Engineer: The site on this CARDB domain-containing protein from Archaeoglobus veneficus mixes exposed backbone, charged groups and nonpolar side chains, so a binder has to cover greasy surface without stranding polar atoms.

The target sequence is: MENLQLIAESIRFSNPVPSPGEKVRIEAKISNADEEPCSFVAVFYWAPEIIMSPQQAAMYATPEYEIHRQDVELRGRESISISFEWEAKEGFKCVFFYAK

The starting minibinder, 93 residues long, is: KKKRYEKLAEKIVDKVFKEIEKSKLYKKYKKFLKRLKKALIDMLKQNMSFSRQNIRRFFIEEFGGDVPEEEVDDIGDILEDGQDEYVEELLNN

In silico complex, binder last:
């Protein structure tokens, strides 16, 4: 898992500037860039500050900020699309992804 | 294989920011765009990405107010296209 090259190509919003409490659809494409198959939990988080480093992201990768999680199995070089709804939190500034 | 991914991330981000440097937006937002470039390289090396929403919020934090929405969206499109290229290169190698 730690040496797996997974790429979230984009995290897109149906409305990029939602009002607090507005339901938005979030779409992400996740790709396995390795030749070996993989299995992981895709977990999406929100954060109340701009994230400009992996260390900052790790501060918010906690249950309080969790939006969505989903078990994922990918073959080598395979991609999937994940889509879910989220009620935008007041003060959110970004959404990010971790594979656990 | 990590070294290959790191070189590709640097290459793609450099290419993307050369396109951004050609725009008049670069002069206005040069300091922020240099920070964003460094951040994008670091995050791609950790298999993280930016969304268009993140780009807008980065601008809001840096400039503290009204941000030219259309200009920010144009930069976001360039960055997303570069990220798509990065993923495609990794999947095809």
């Amino acid at each position: 898992m730690e040496n797996l090259q997974l790429i979230a190509e984009s995290i897109r919003f149906s409305n990029p500037v939602p009002s607090p409490g507005e339901k938005v659809r979030i779409e992400a494409k996740i790709s396995n860039a390795d030749e070996e198959p993989c299995s992981f939990v895709a977990v999406f988080y929100w954060a109340p500050e701009i994230i400009m480093s992996p260390q900052q992201a790790a501060m918010y990768a906690t249950p309080e900020y969790e939006i969505h999680r989903q078990d994922v199995e990918l073959r080598g070089r395979e991609s999937i699309s994940i889509s879910f709804e989220w009620e935008a939190k007041e003060g959110f500034k970004c959404v990010f992804f971790y594979a656990k | 294989k990590k070294k290959r991914y790191e070189k590709l991330a640097e290459k793609i981000v450099d290419k993307v920011f050369k396109e951004i440097e050609k725009s008049k937006l670069y002069k206005k937002y040069k300091k922020f765009l240099k920070r964003l470039k460094k951040a994008l390289i670091d995050m791609l090396k950790q298999n993280m990405s930016f969304s268009r929403q993140n780009i807008r919020r980065f601008f809001i934090e840096e400039f503290g107010g009204d941000v030219p929405e259309e200009e920010v969206d144009d930069i976001g499109d360039i960055l997303e296209d570069g990220q798509d290229e990065y993923v495609e290169e990794l999947l095809n190698n």

Analyst: Every structure and outcome here is a computed prediction, with no binding measured. Each variant is compared with the parent sequence, the best binder up to that point.

Engineer: Is changing the binder's arginine 57 to asparagine worth a synthesis if I want tighter binding?

Analyst: No, it is predicted to bind worse. In helix 3, Arg57 hydrogen-bonds to the backbone of target Phe92 and Lys93. The shorter asparagine keeps the Lys93 bond and meets target Ile50, but loses Phe92, which may be the cost.

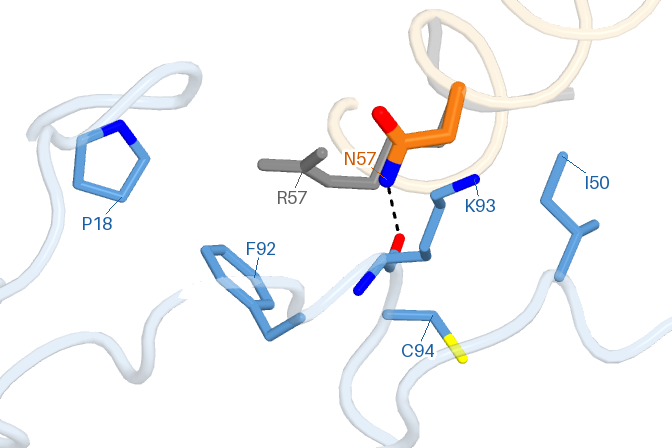
Arginine 57 (gray) to asparagine (orange), with target residues including Ile50, Phe92 and Lys93 in blue. These views use one predicted model apiece and draw its polar contacts as dashes; the text goes by what most predictions agree on, which may be fewer bonds.

Engineer: Is binding lower or higher after alanine 39 to valine?

Analyst: Much higher, by prediction, and this becomes the parent sequence. Both side chains rest against target Met52 from helix 2, but the binder shifts, and its Gln46 gains a hydrogen bond to the Met52 backbone. The extra nonpolar bulk may seat the helix better.

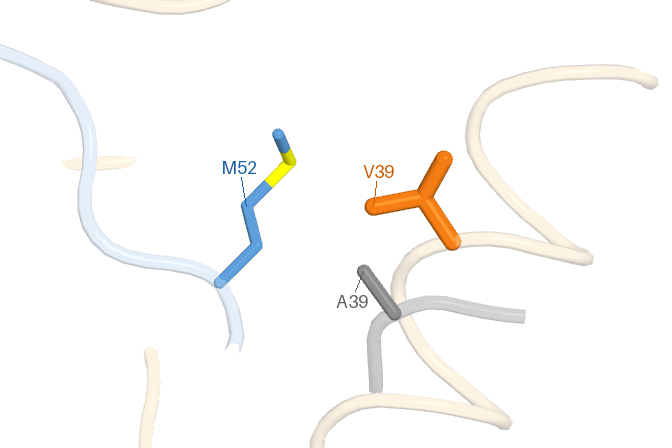
Alanine 39 to valine, beside target Met52.

Engineer: Does arginine 52 to glutamate, with valine 87 to threonine, strengthen binding?

Analyst: No, predicted binding gets far weaker. Binder Arg52 grazes target Phe13 and Pro16, while Val87 in helix 4 lies against target Ala8. The variant cannot be placed reliably, so neither substitution can be singled out.

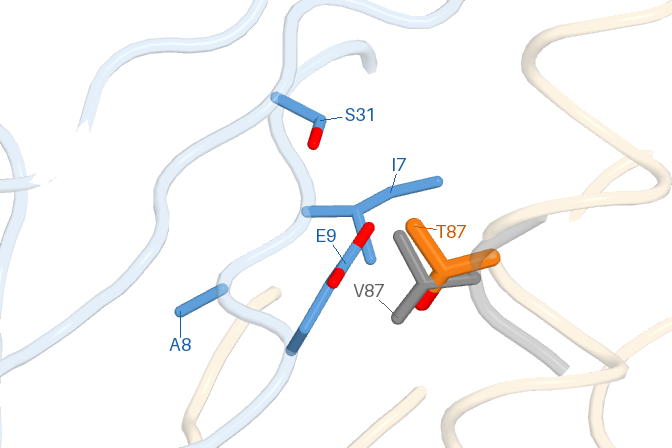
Valine 87 to threonine, near target Ile7, Ala8 and Glu9.

Engineer: Assume arginine 57 to asparagine is introduced now that Val39 is present. Is binding predicted to drop?

Analyst: Yes, it is. Either residue contacts target Ile50 and Lys93. Asparagine adds a hydrogen bond to the Lys93 backbone, but binder Gln53 loses its own and binder Glu61 loses contact with that lysine, perhaps a poor trade.

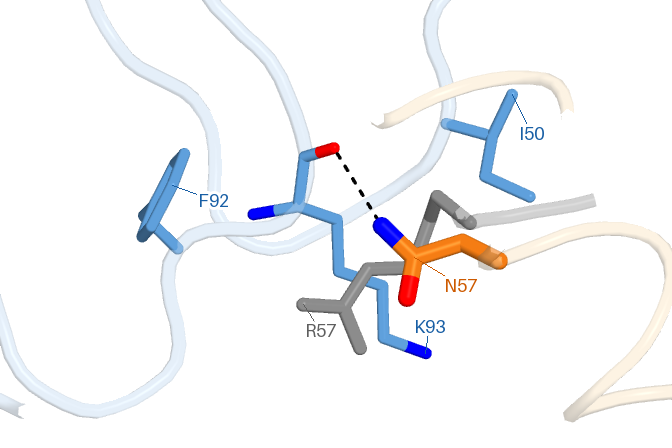
Arginine 57 to asparagine, with target Ile50, Phe92 and Lys93.

Engineer: Is arginine 57 to asparagine worth making together with valine 87 to threonine?

Analyst: No, expect far worse binding. Asn57 again bonds to the target backbone, but position 87 moves from target Ala8 to Glu9, the binder shifts, and its Met43 and Gln46 let go of target Met52. The loss exceeds that from Asn57 alone, suggesting that position 87 prefers a nonpolar side chain.

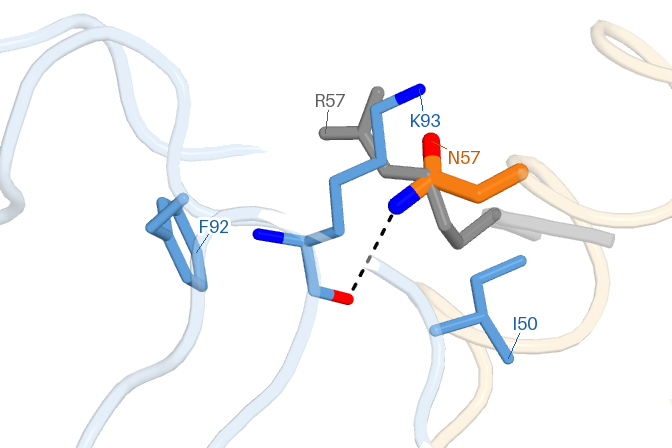
Arginine 57 to asparagine, near target Ile50, Phe92 and Lys93.

Engineer: Is binding lower or higher with tyrosine 5 to phenylalanine and glutamine 53 to threonine?

Analyst: Much lower, as modelled. Position 5 in helix 1 hardly engages the target either way. Thr53 in helix 3 still contacts target Phe13 and Pro16 but lacks glutamine's bond to the target's Lys93 backbone. Shorter reach may matter, though the substitutions are not separated.

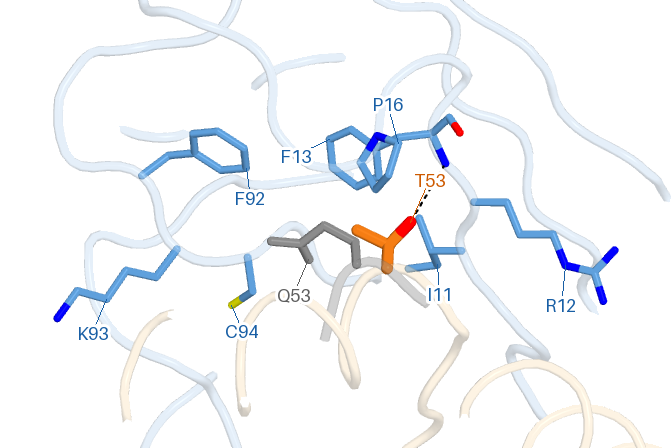
Glutamine 53 to threonine, among target Phe13, Pro16 and Lys93.

Engineer: Does asparagine 47 to glycine strengthen binding?

Analyst: No, computed binding weakens sharply, and no dependable bound arrangement emerges. Asn47, in the loop after helix 2, hydrogen-bonds to the backbone of target Ile7. Glycine removes that side chain and probably loosens the loop.

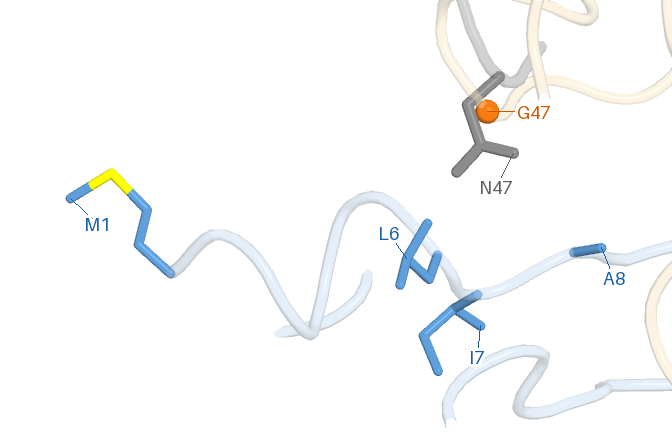
Asparagine 47 to glycine, beside target Leu6, Ile7 and Ala8.

Engineer: Suppose we change aspartate 77 to asparagine and glutamate 80 to tyrosine. Is binding predicted to drop?

Analyst: Yes, steeply, leaving the binder's placement uncertain. In helix 4, Asp77 has no lasting target contact, whereas Glu80 forms a salt bridge with target Arg12. Losing that charge pair is a plausible cause, but either substitution could contribute.

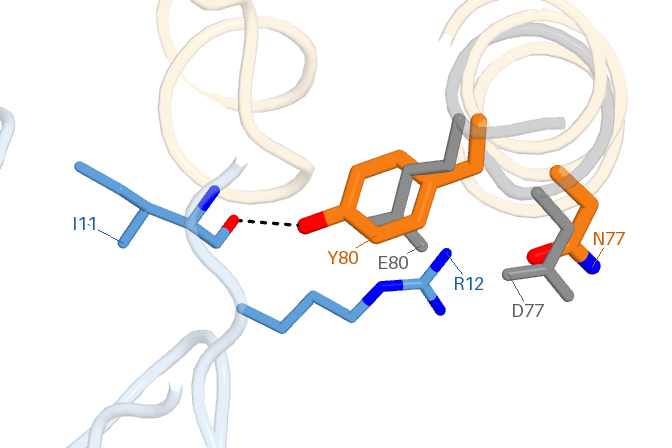
Glutamate 80 to tyrosine and aspartate 77 to asparagine, with target Ile11 and Arg12.

Engineer: Is serine 49 to isoleucine, plus arginine 52 to glutamate, worth synthesizing?

Analyst: No, predicted binding is far worse. The binder's loop residue Ser49 hydrogen-bonds to target Glu9, which an isoleucine side chain cannot do, and position 52 reverses its charge. Without a trustworthy structure, their effects cannot be untangled.

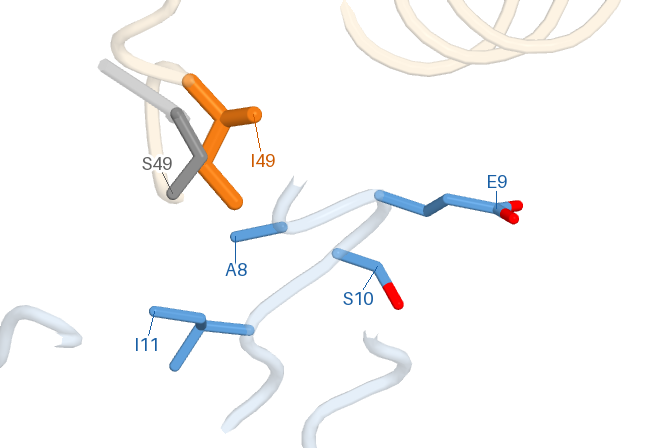
Serine 49 to isoleucine, alongside target Ala8 through Ile11.

Engineer: Is binding lower or higher after asparagine 54 to threonine with arginine 57 to asparagine?

Analyst: Higher, by prediction, so both join Val39 in the parent sequence. In helix 3, Asn54 only brushes target Cys94, while Thr54 also brushes target Ile50 and Lys93. Asn57 adds its bond to the Lys93 backbone. Since Asn57 alone fares worse, threonine appears to make the difference in this pairing, though such light contacts hardly explain why.

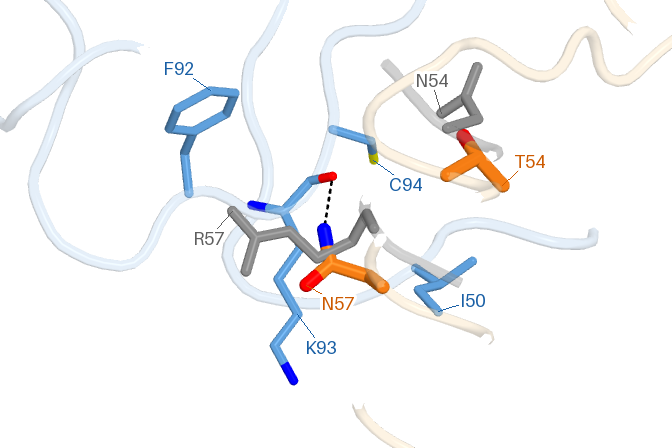
Asparagine 54 to threonine and arginine 57 to asparagine, with target Ile50, Lys93 and Cys94.

Engineer: Does glutamate 80 to tyrosine alone strengthen binding?

Analyst: No, modelled binding is far weaker. Glu80 pairs with target Arg12 and makes a backbone hydrogen bond with target Ser10. Tyrosine only skims both, and the binder shifts, suggesting that the negative charge anchors helix 4.

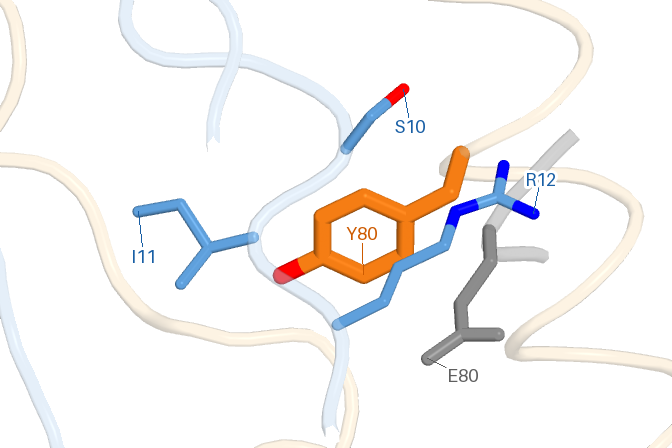
Glutamate 80 to tyrosine, near target Ser10, Ile11 and Arg12.

Engineer: Assume valine 39 to serine is introduced. Is binding predicted to drop?

Analyst: Yes, greatly. Valine now only grazes target Met52, as does serine, but binder Met48 loses its contact with that methionine. Valine outperforms both alanine and serine, so nonpolar bulk here may support the neighbouring packing.

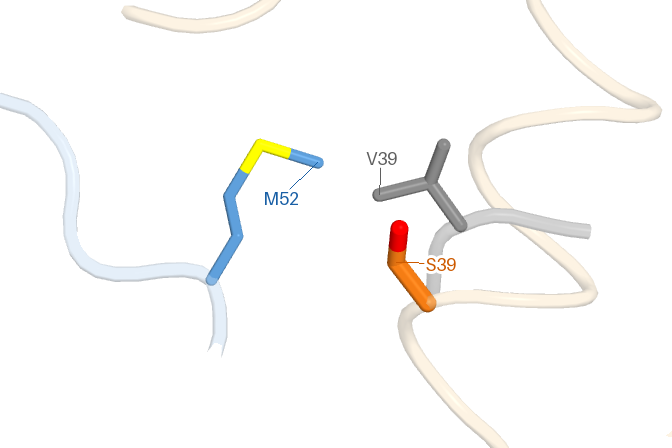
Valine 39 to serine, beside target Met52.

Engineer: On this parent sequence, is tyrosine 5 to phenylalanine with glutamine 53 to threonine worth making?

Analyst: No, it is again expected to bind far worse. Position 5 keeps target Leu4, and position 53 keeps target Phe13, Phe92 and Pro16. Binder Met48 loses target Met52, but the contacts of the substituted residues do not explain the fall.

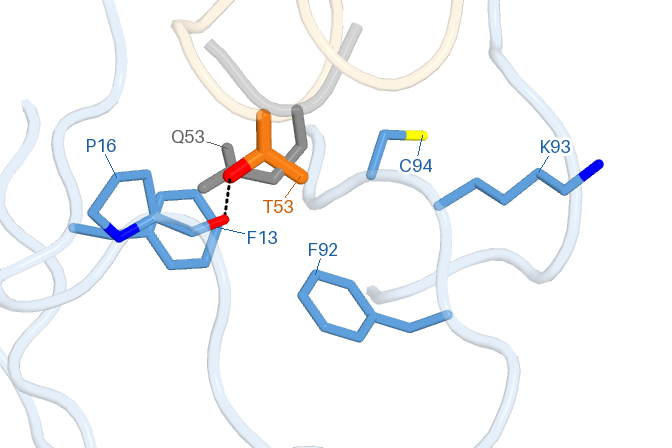
Glutamine 53 to threonine, with target Phe13, Pro16 and Phe92.

Engineer: Is binding lower or higher after serine 49 to isoleucine alone?

Analyst: Far lower in the prediction. Serine sits lightly by target Ala8 and Glu9. Isoleucine presses against target Ala8 and Ser10, while binder Glu80 loses its packing against Ser10. The larger side chain may crowd this stretch.

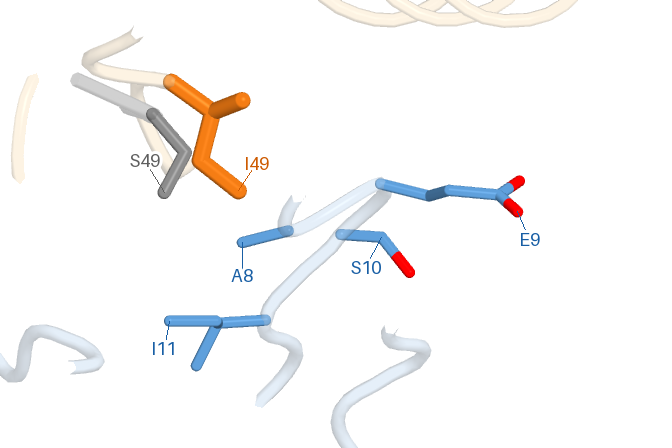
Serine 49 to isoleucine, near target Ala8, Glu9 and Ser10.

Engineer: Does aspartate 84 to glutamate strengthen binding?

Analyst: No, predicted binding gets weaker. Asp84 in helix 4 hydrogen-bonds to both the backbone and side chain of target Ser10 and pairs with target Arg12. Glutamate keeps only the salt bridge, so its extra length probably spoils the hydrogen-bond geometry.

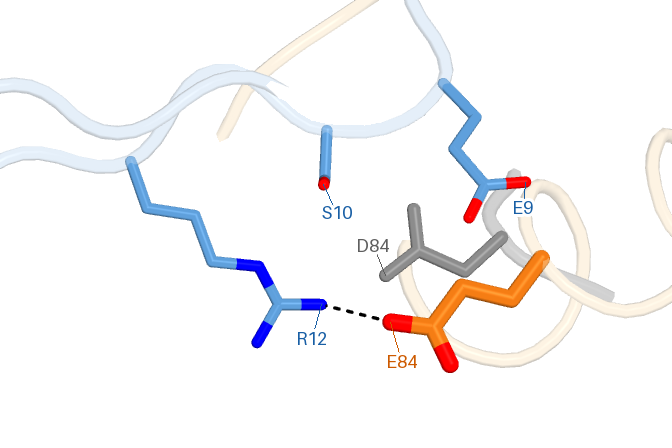
Aspartate 84 to glutamate, with target Glu9, Ser10 and Arg12.

Engineer: Suppose we change lysine 15 to glutamate and leucine 90 to lysine. Is binding predicted to drop?

Analyst: Yes, by a lot. Position 15 in helix 1 has no stable target contact either way, and position 90 in helix 4 retains target Ile7 and Arg77. Binder Met48 and Glu80 lose some packing. A charge beside nonpolar Ile7 may be unwelcome, but the cause is unresolved.

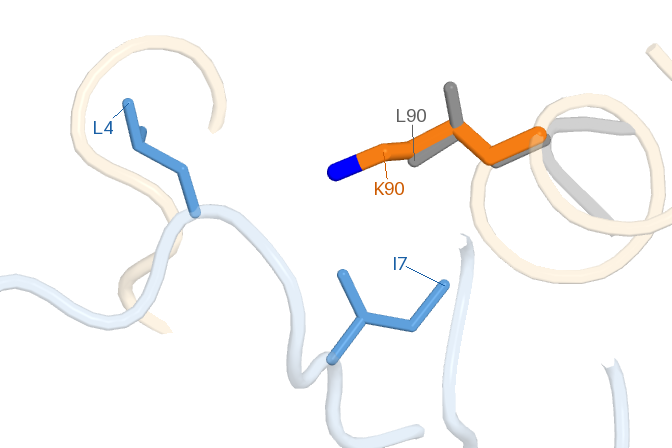
Leucine 90 to lysine, near target Leu4 and Ile7.

Engineer: Is glutamate 61 to tryptophan worth synthesizing?

Analyst: No, computed binding is far worse, with no convincing placement on the target. Glu61 in helix 3 just reaches target Ile50 and Lys93, and there may be too little room for a bulky ring.

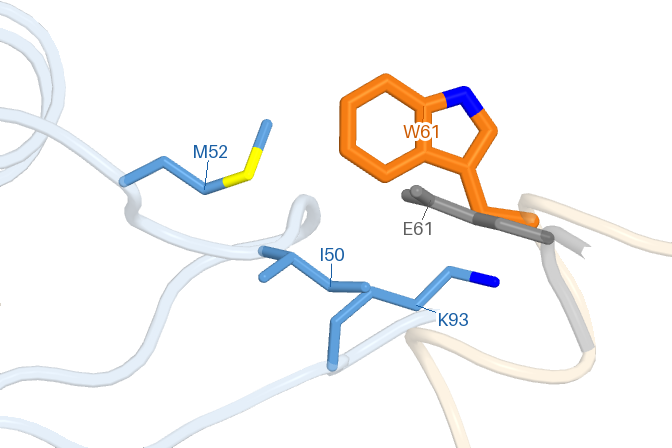
Glutamate 61 to tryptophan, with target Ile50, Met52 and Lys93.

Engineer: Which design is best overall?

Analyst: The one combining alanine 39 to valine, asparagine 54 to threonine and arginine 57 to asparagine. It is predicted to bind far better than the start, with a confidently modelled interface.

Its sequence is: KKKRYEKLAEKIVDKVFKEIEKSKLYKKYKKFLKRLKKVLIDMLKQNMSFSRQTIRNFFIEEFGGDVPEEEVDDIGDILEDGQDEYVEELLNN

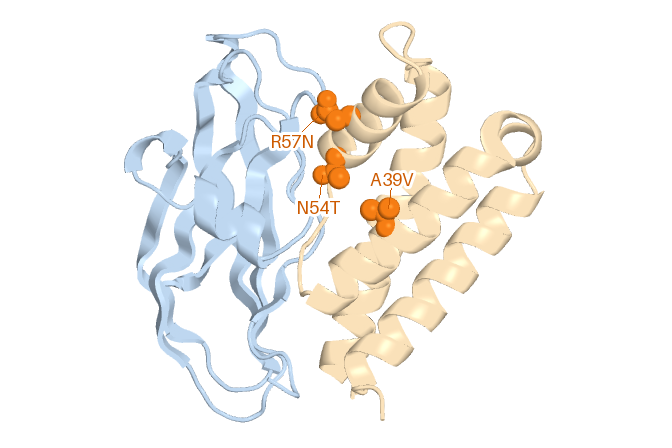
The final complex, with the target pale blue, the binder pale orange and the changed side chains as orange spheres.

Engineer: What does this target want from a binder?

Analyst: The predictions favor nonpolar cover around target Ile50 and Met52, supplied by binder Met43, Met48 and Phe58, with Val39 alongside. They favor hydrogen bonds to the target backbone from binder Gln46, Asn47, Gln53 and Asn57, the last helping only when paired with Thr54. On helix 4, they favor acidic Glu80 and Asp84 facing target Ser10 and Arg12, and nonpolar Val87 and Leu90 against target Ile7.

In the binder, they argue against serine at 39, glycine at 47, bulky replacements at 49, 61 or 80, and a longer acid at 84. The preferences at 53, 87 and 90 are less certain, because those positions change only alongside others.